Researcher: The target is the polymerase nucleotidyl transferase domain-containing protein from Gracilimonas.

Target sequence: MEKAELHNIIREYFHEKPVRKVSVFGSYASGKEREESDVDILLELVHPVGLMELSRYKNDLEDLLEIKVDIGTESGISEHLAEEVRENASVVYEA

Starting minibinder: PSIIEAFLFLYEQMQTLSAKEFRELLEVDANDPKIPEEVRRIARRFIEIFDRHGGDDDDEDDLWEELDEVFEEAFERALEEQ

A model of the two together, with the target as the first chain:
């Protein structure tokens, strides 16, 4: 799957969700992804959502992409990971 | 997602988030009457454990160990009820 198609699927999925910003980081952002690599997605939310809704986002995207997805929120990431995101993330959607 | 998928996702977030952020996510689920009772119940139980520990860093390993034990019991029960 091409990077542009992957980004378009993610952007279209989150368009109607309470999400201000969606970023891809990790191997899919750096272009070092392997066959078994997850898509690492970081959300900045307009308002808090619960674990059930985040789980739905993950499952829906895995169905659409046919790739494993690791999803997290900006408020929940460690400082080390925050630095990686600042340096290497690709912004896919920003409302 | 199914109840089992929700529990697996909960455990994944438990491994990834800080205690503060995990508690904040759990609070949304615990207070939403549309969420299945099994998920709300474990969310409330986890919040009670967080609150009992009072945010003291000295016993953080004991906090996470207790949460693991509670999760394991609840998960096994959910599997038996499927």
């Amino acid at each position: 799957m091409e990077k542009a198609e992957l980004h378009n699927i993610i952007r279209e999925y989150f368009h109607e969700k309470p999400v201000r910003k969606v970023s891809v980081f990790g191997s899919y952002a750096s272009g070092k992804e392997r066959e078994e690599s997850d898509v690492d997605i970081l959300l900045e939310l307009v308002h808090p959502v619960g674990l059930m809704e985040l789980s739905r986002y993950k499952n829906d995207l895995e169905d659409l992409l046919e790739i494993k997805v690791d999803i997290g929120t900006e408020s929940g990431i460690s400082e080390h990971l925050a630095e990686e995101v600042r340096e290497n993330a690709s912004v896919v959607y920003e409302a | 997602p199914s109840i089992i998928e929700a529990f697996l996702f909960l455990y994944e977030q438990m491994q990834t988030l800080s205690a503060k952020e995990f508690r904040e996510l759990l609070e949304v689920d615990a207070n939403d009457p549309k969420i299945p009772e099994e998920v709300r119940r474990i969310a409330r139980r986890f919040i009670e454990i967080f609150d009992r520990h009072g945010g003291d860093d000295d016993d953080e390993d004991d906090l996470w160990e207790e949460l693991d034990e509670v999760f394991e019991e609840a998960f096994e029960r959910a599997l038996e009820e499927q």

Modeller: All structures and outcomes here are computed predictions, and none has been confirmed by experiment.

Researcher: The first candidate is A6L. Ala6, in the binder's first helix, rests against the target's Met52. What does leucine do there?

Modeller: It ranks lower, so the starting design stays as the current lead. Leu6 still touches Met52, but the binder's Val39 loses that contact and its Pro1 leaves target Arg56. The branched side chain may fit awkwardly and disturb its neighbours.

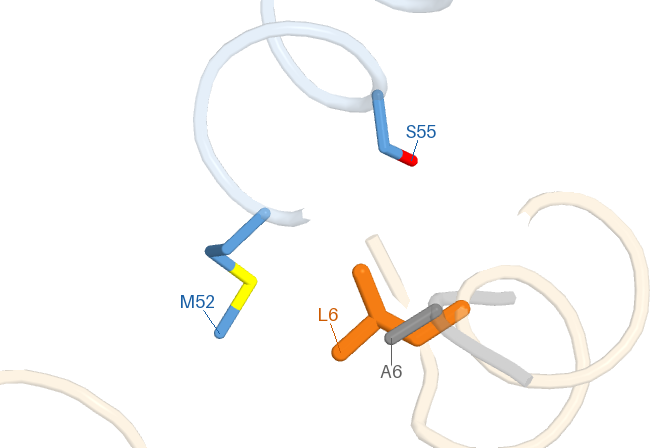
A6L near target Met52 and Ser55, with the old side chain gray, the new one orange and target residues blue. Each close-up shows one of several predicted models, with close polar atoms joined by dashes; the description keeps to bonds found in a majority of the models.

Researcher: What about F9L, E12L and S18I together? Binder Phe9 lies against target Leu51, Leu54, Ser55, Lys58 and Ile71. Glu12 sits near the target's similarly charged Asp70, and Ser18 grazes its Gly76.

Modeller: This candidate ranks lower and has no reliably predicted placement. Losing the broad aromatic contact may outweigh any relief of charge repulsion, though the edits cannot be separated.

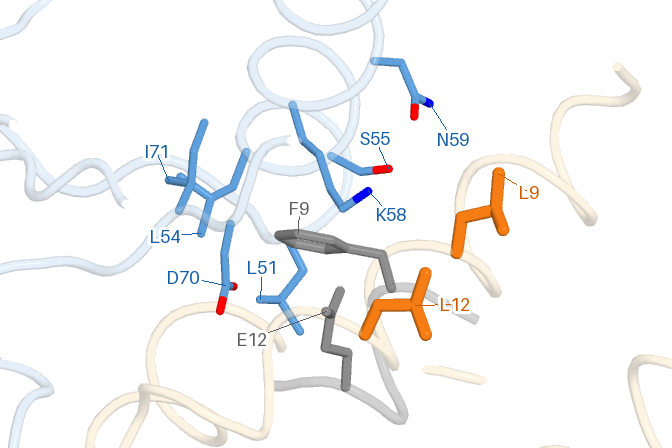
F9L and E12L with target Leu51, Leu54, Lys58 and Asp70.

Researcher: In the binder's second helix, Leu25 touches target Leu51 and Leu54. How does L25H fare?

Modeller: It ranks higher and becomes the current lead. His25 keeps the Leu51 contact and hydrogen-bonds to the backbone of target Val49. Binder Glu24 also gains target Pro48, while Pro36 leaves target Met52. Histidine probably suits this spot because its ring can pack while bonding to an exposed loop backbone.

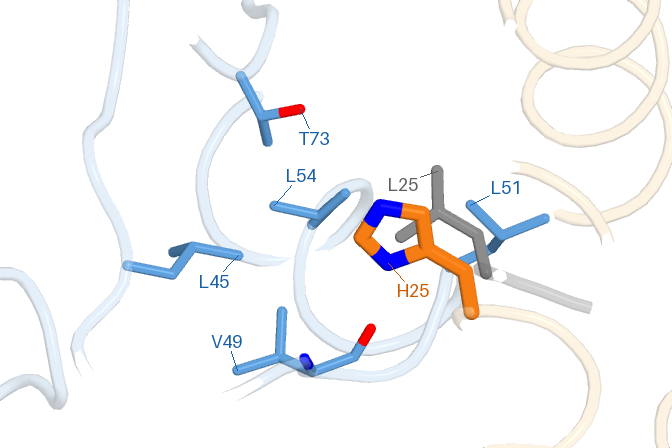
L25H with target Val49, Leu51 and Leu54.

Researcher: And P1Q? The binder's terminal proline contacts target Met52 and Arg56.

Modeller: The ranking is essentially unchanged, and the edit is not kept. Gln1 hydrogen-bonds to target Ser55 and the Arg56 backbone, while binder Leu10 loses target Leu51. Bonds at an exposed chain end may gain little over bonds to water.

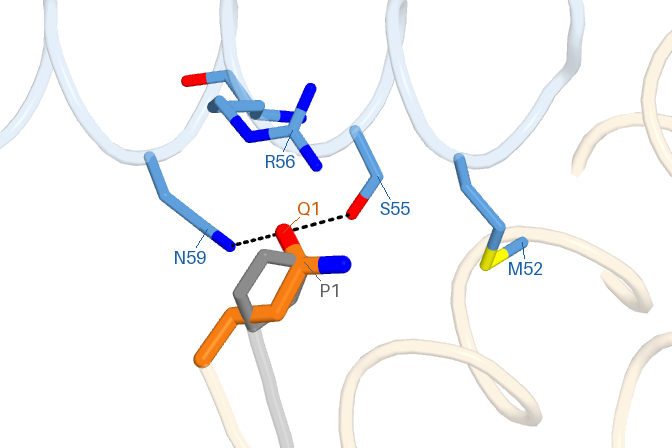
P1Q with target Met52, Ser55 and Arg56.

Researcher: Take F9V, H25L and I35R. Phe9 covers the target helix around Leu54, His25 bonds to target Val49, and Ile35, in a binder loop, touches target Met52.

Modeller: Together they are predicted to destabilize the complex. The binder shifts, with Val9 on target Met52 and Ser55, Leu25 on Gly50, Leu51 and Leu54, and Arg35 on Met52. New polar contacts, including a salt bridge from binder Glu12 to target Lys58, apparently cannot make up for the lost rings and the Val49 bond.

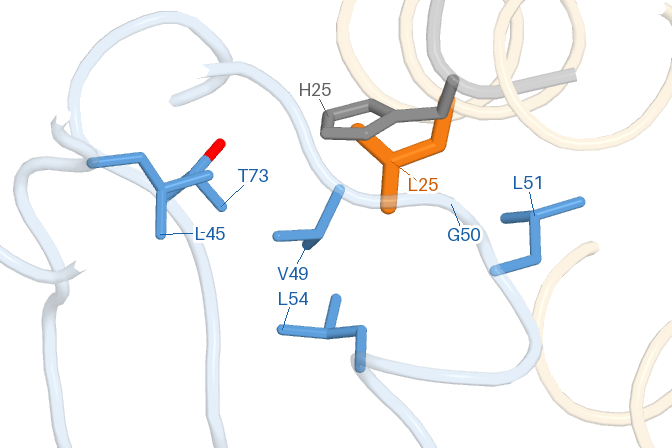
H25L with target Val49, Gly50, Leu51 and Leu54.

Researcher: Leu17, in the loop after the binder's first helix, leans on target Gly76. What happens with L17Q?

Modeller: It ranks far lower. Gln17 only brushes target Thr73 and Gly76, and binder Pro1 and Phe9 lose target Met52 and Ile71, respectively. Glycine leaves its backbone accessible, and leucine probably covers it better than a polar side chain does.

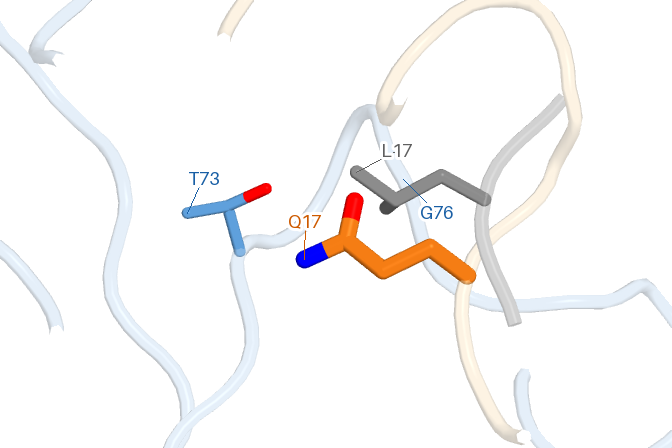
L17Q with target Thr73 and Gly76.

Researcher: H25I replaces the histidine that bonds to target Val49 and touches Leu51. What is the prediction?

Modeller: A large destabilization, with no dependable binding arrangement. Isoleucine's side chain cannot form the hydrogen bond. Leucine cannot either, so branching close to the backbone may be an additional problem.

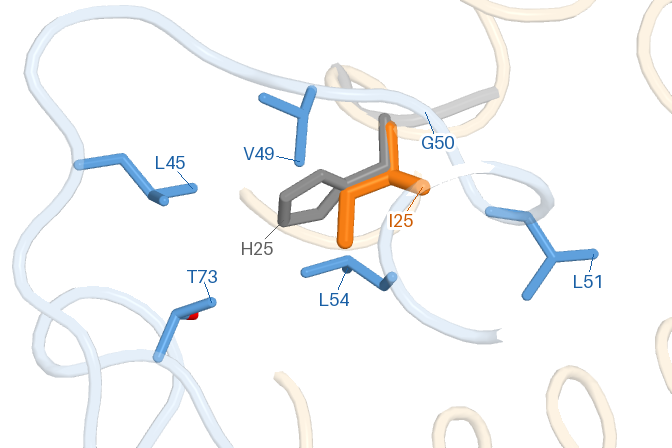
H25I with target Val49, Leu51 and Leu54.

Researcher: Next come P1Q, S18P and E65A. Pro1 touches target Met52 and Arg56, while Ser18 and Glu65, the latter in the binder's fourth helix, make no consistent target contact.

Modeller: The combination ranks higher, and all three edits enter the current lead. Gln1 bonds to target Ser55 and the Arg56 backbone, Pro18 skims target Gly76, and Ala65 stays off the interface. Binder Pro36 regains target Met52. Since P1Q alone is neutral, the other edits probably contribute, perhaps through proline stiffening the loop, but the contacts don't settle it.

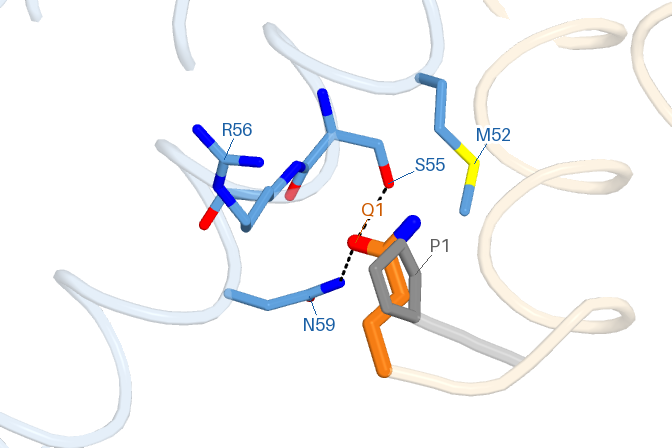
P1Q with target Met52, Ser55, Arg56 and Asn59.

Researcher: How about L17F, E21T and D29Y? Leu17 touches target Gly76, and Glu21 bonds to target Ser75. Asp29, in the binder's second helix, bonds to the backbone of target Leu51 and Met52.

Modeller: That candidate ranks far lower, and its position on the target is uncertain. Aspartate likely caps the free backbone NH groups where the target helix begins, which tyrosine would do poorly. Any of the three edits could contribute, however.

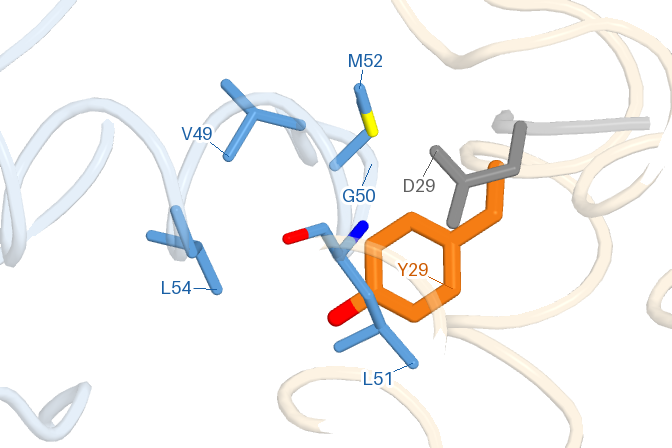
D29Y, laid onto the earlier design's pose, with target Gly50, Leu51 and Met52.

Researcher: Consider E5L, L10E and I35P. Binder Glu5 grazes target Ser55 and Asn59, Leu10 touches target Leu51, and Ile35 touches target Met52.

Modeller: They are predicted to destabilize the complex greatly, leaving no trustworthy contacts to inspect. A charge beside Leu51 could be costly, and proline could reshape the binder loop beside Met52, but neither effect is isolated.

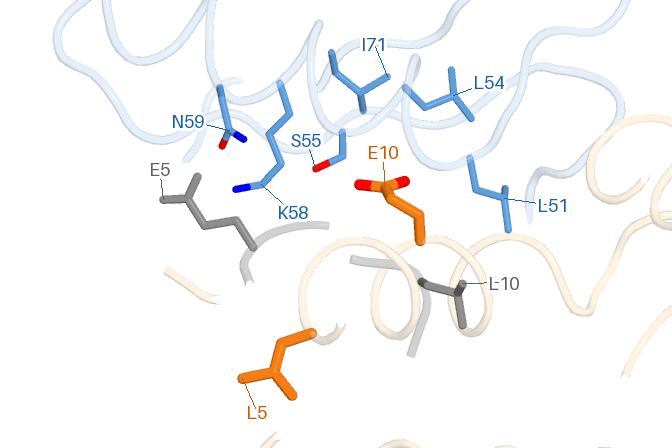
L10E and E5L with target Leu51, Ser55 and Asn59.

Researcher: What does H25N do in place of histidine's contacts with target Val49 and Leu51?

Modeller: It ranks much lower. Asn25 touches target Gly50 and Leu51 without bonding to Val49. Binder Glu21 gains bonds to target Thr73 and Gly76, but binder Leu10, Leu17 and Pro36 lose their packing. Polarity alone seems insufficient, and histidine's reach and shape probably matter.

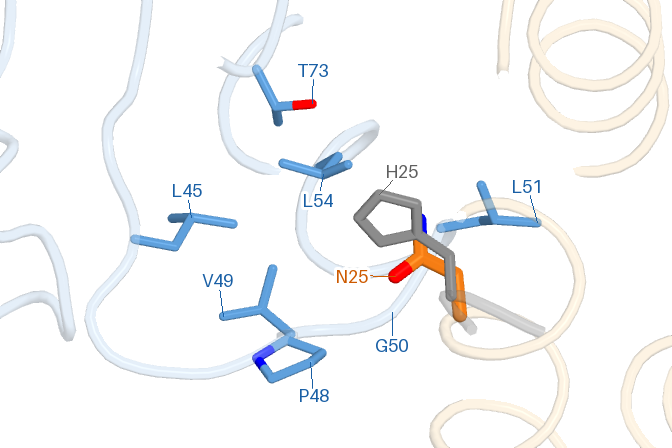
H25N with target Val49, Gly50 and Leu51.

Researcher: Now Q1H, L17F and E21D. Gln1 bonds to target Ser55 and Arg56, Leu17 rests on target Gly76, and Glu21 bonds to target Ser75.

Modeller: This ranks far below the current lead. Phe17 reaches the target's Phe25, Asp70, Ile71, Gly72 and Leu81. His1 touches target Arg56 and Asp21 touches target Gly76 and Ile77, both without the earlier hydrogen bonds. Binder Gln13 moves from target Leu51 to Lys58 and Asp70. Accommodating the ring may pull the interface out of alignment, though the cause could be shared.

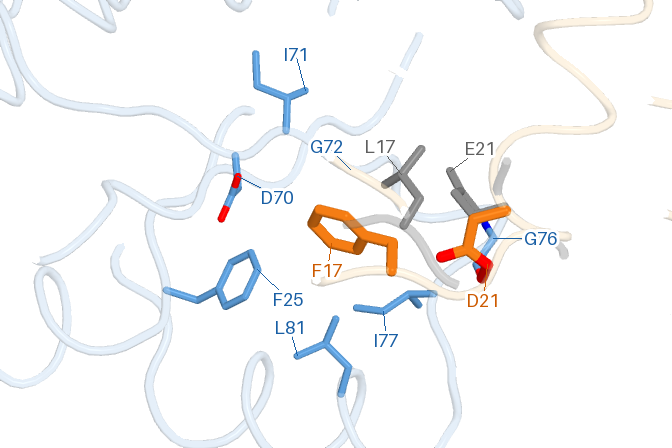
L17F and E21D, with the old binder laid onto the new pose, near target Phe25, Ile71, Gly76 and Ile77.

Researcher: And D29L alone? Asp29 sits against target Gly50 and Leu51, bonding to the Leu51 and Met52 backbone.

Modeller: It ranks far lower, with no reliable docking geometry. Leucine is similar in size but cannot accept those hydrogen bonds, which supports a helix-capping role for aspartate.

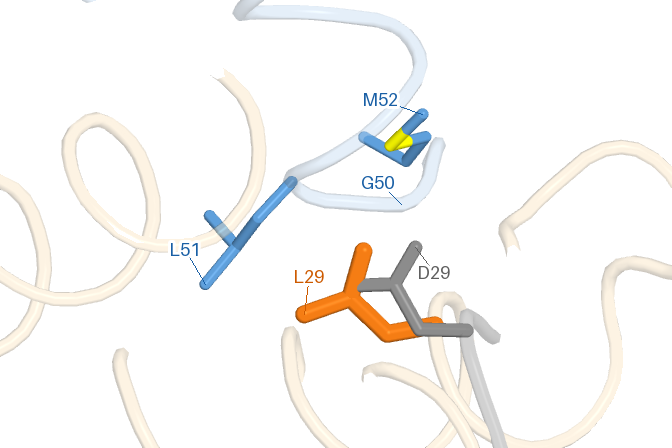
D29L, laid onto the earlier design's pose, with target Gly50, Leu51 and Met52.

Researcher: A6F changes the alanine that touches target Met52. How does it compare?

Modeller: It is predicted to stabilize the complex and joins the current lead. Phe6 contacts both Leu51 and Met52 on the target, and binder Glu5 gains target Asn59, although binder Leu10 and Pro36 lose contacts. Given leucine's lower ranking here, the benefit probably comes from the flat ring's fit more than from added bulk.

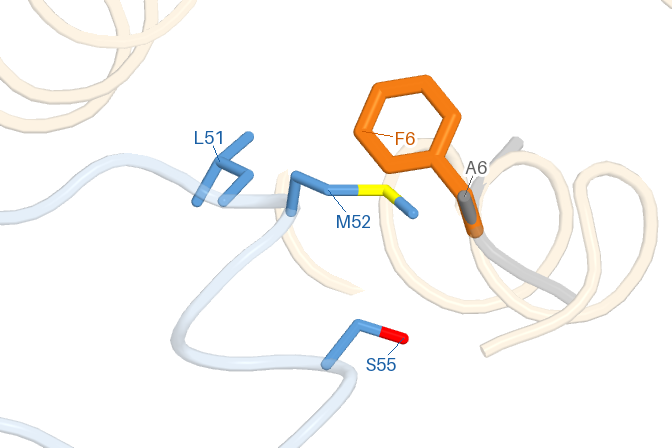
A6F with target Leu51, Met52 and Ser55.

Researcher: What about L17E, at the leucine covering target Gly76?

Modeller: It ranks lower. Glu17 has no persistent target contact, and binder Gln13 loses target Leu51. As with glutamine, a polar side chain seems a poor substitute for nonpolar packing.

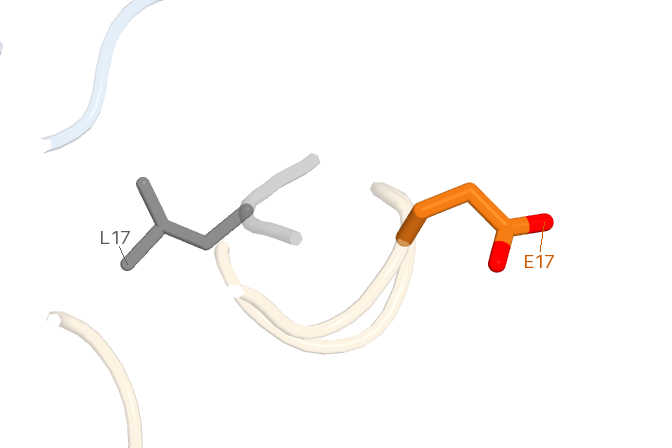
L17E, with the old binder laid onto the new pose and no target residue close enough to draw.

Researcher: Binder Glu21 bonds to target Ser75 and also touches Gly76. What follows from E21D by itself?

Modeller: The ranking holds about level, and the current lead keeps glutamate. Asp21 bonds to the Gly76 backbone instead, so one hydrogen bond plausibly replaces another.

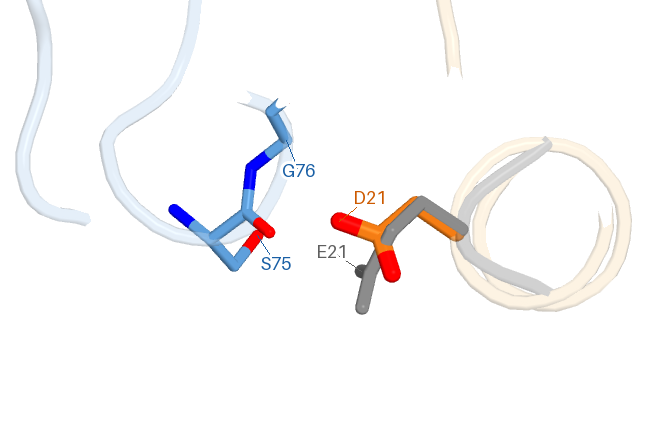
E21D with target Ser75 and Gly76.

Researcher: How do L17I, H25Y and L26F fare? Leu17 touches target Gly76, His25 bonds to target Val49, and both His25 and Leu26 contact target Leu51.

Modeller: The set ranks lower. Ile17 scarcely reaches Gly76, while Phe26 stays on Leu51. Tyr25 touches target Leu51 and Leu54 and bonds to Thr73 in place of Val49. The lost backbone bond or looser loop packing could be responsible.

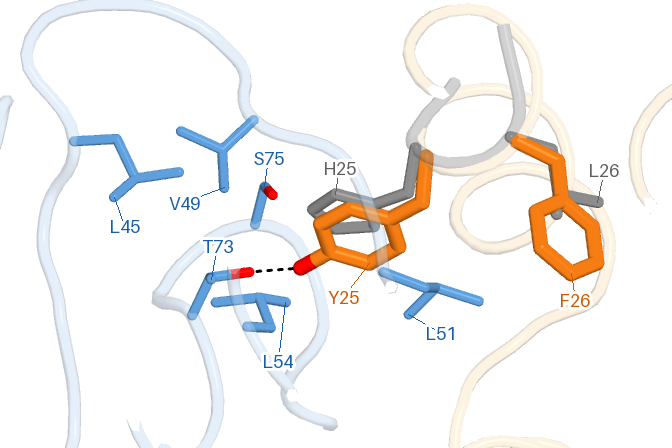
H25Y and L26F with target Val49, Leu51, Leu54 and Thr73.

Researcher: Gln13, in the binder's first helix, touches target Leu51. What does Q13V do?

Modeller: It is predicted to destabilize the complex. Val13 still touches Leu51, so the contacts don't explain the drop. Valine's low preference for helices is one possibility.

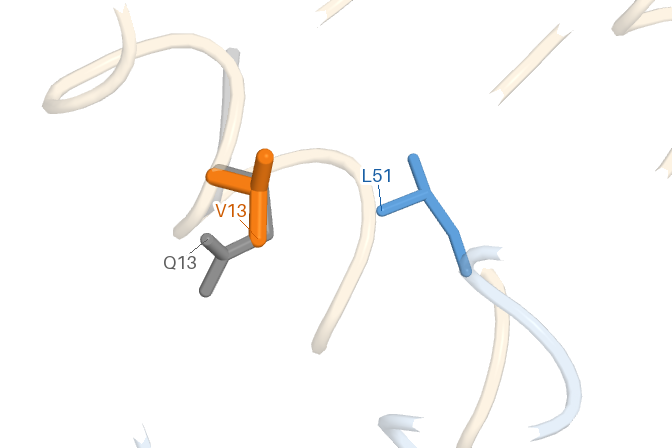
Q13V with target Leu51.

Researcher: Which design ranks highest overall?

Modeller: The one carrying P1Q, A6F, S18P, L25H and E65A. It ranks far above the start, and its interface is confidently predicted.

Final sequence: QSIIEFFLFLYEQMQTLPAKEFREHLEVDANDPKIPEEVRRIARRFIEIFDRHGGDDDDEDDLWAELDEVFEEAFERALEEQ

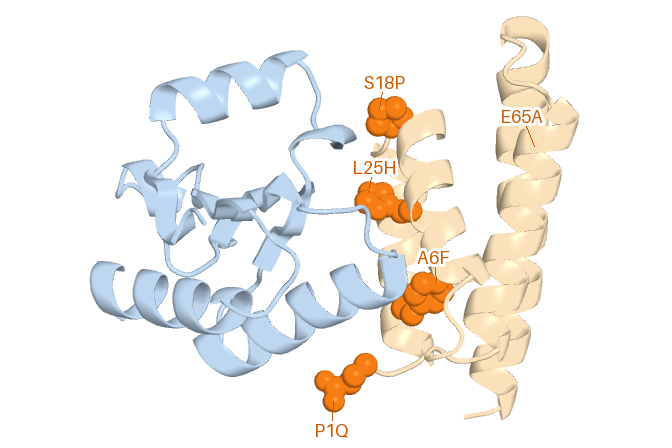
The final complex, with the target pale blue, the binder pale orange and side chains that differ from the start as orange spheres.

Researcher: What does this target want from a binder?

Modeller: The predictions favor nonpolar cover around the target's Leu51 and Met52. The binder supplies it with aromatic rings at positions 6 and 9, supported by Phe22, Leu26, Ile35 and Val39. They also favor well-placed hydrogen bonds to the target backbone, from binder His25 to Val49 and from binder Asp29 to Leu51 and Met52. Beside target Ser75 and Gly76, they favor leucine at binder position 17 and accept either glutamate or aspartate at 21.

They argue against replacing binder His25 or Asp29, and against polar side chains at 17, leucine at 6 or valine at 13. Extra contacts elsewhere do not reliably compensate for disturbing this arrangement.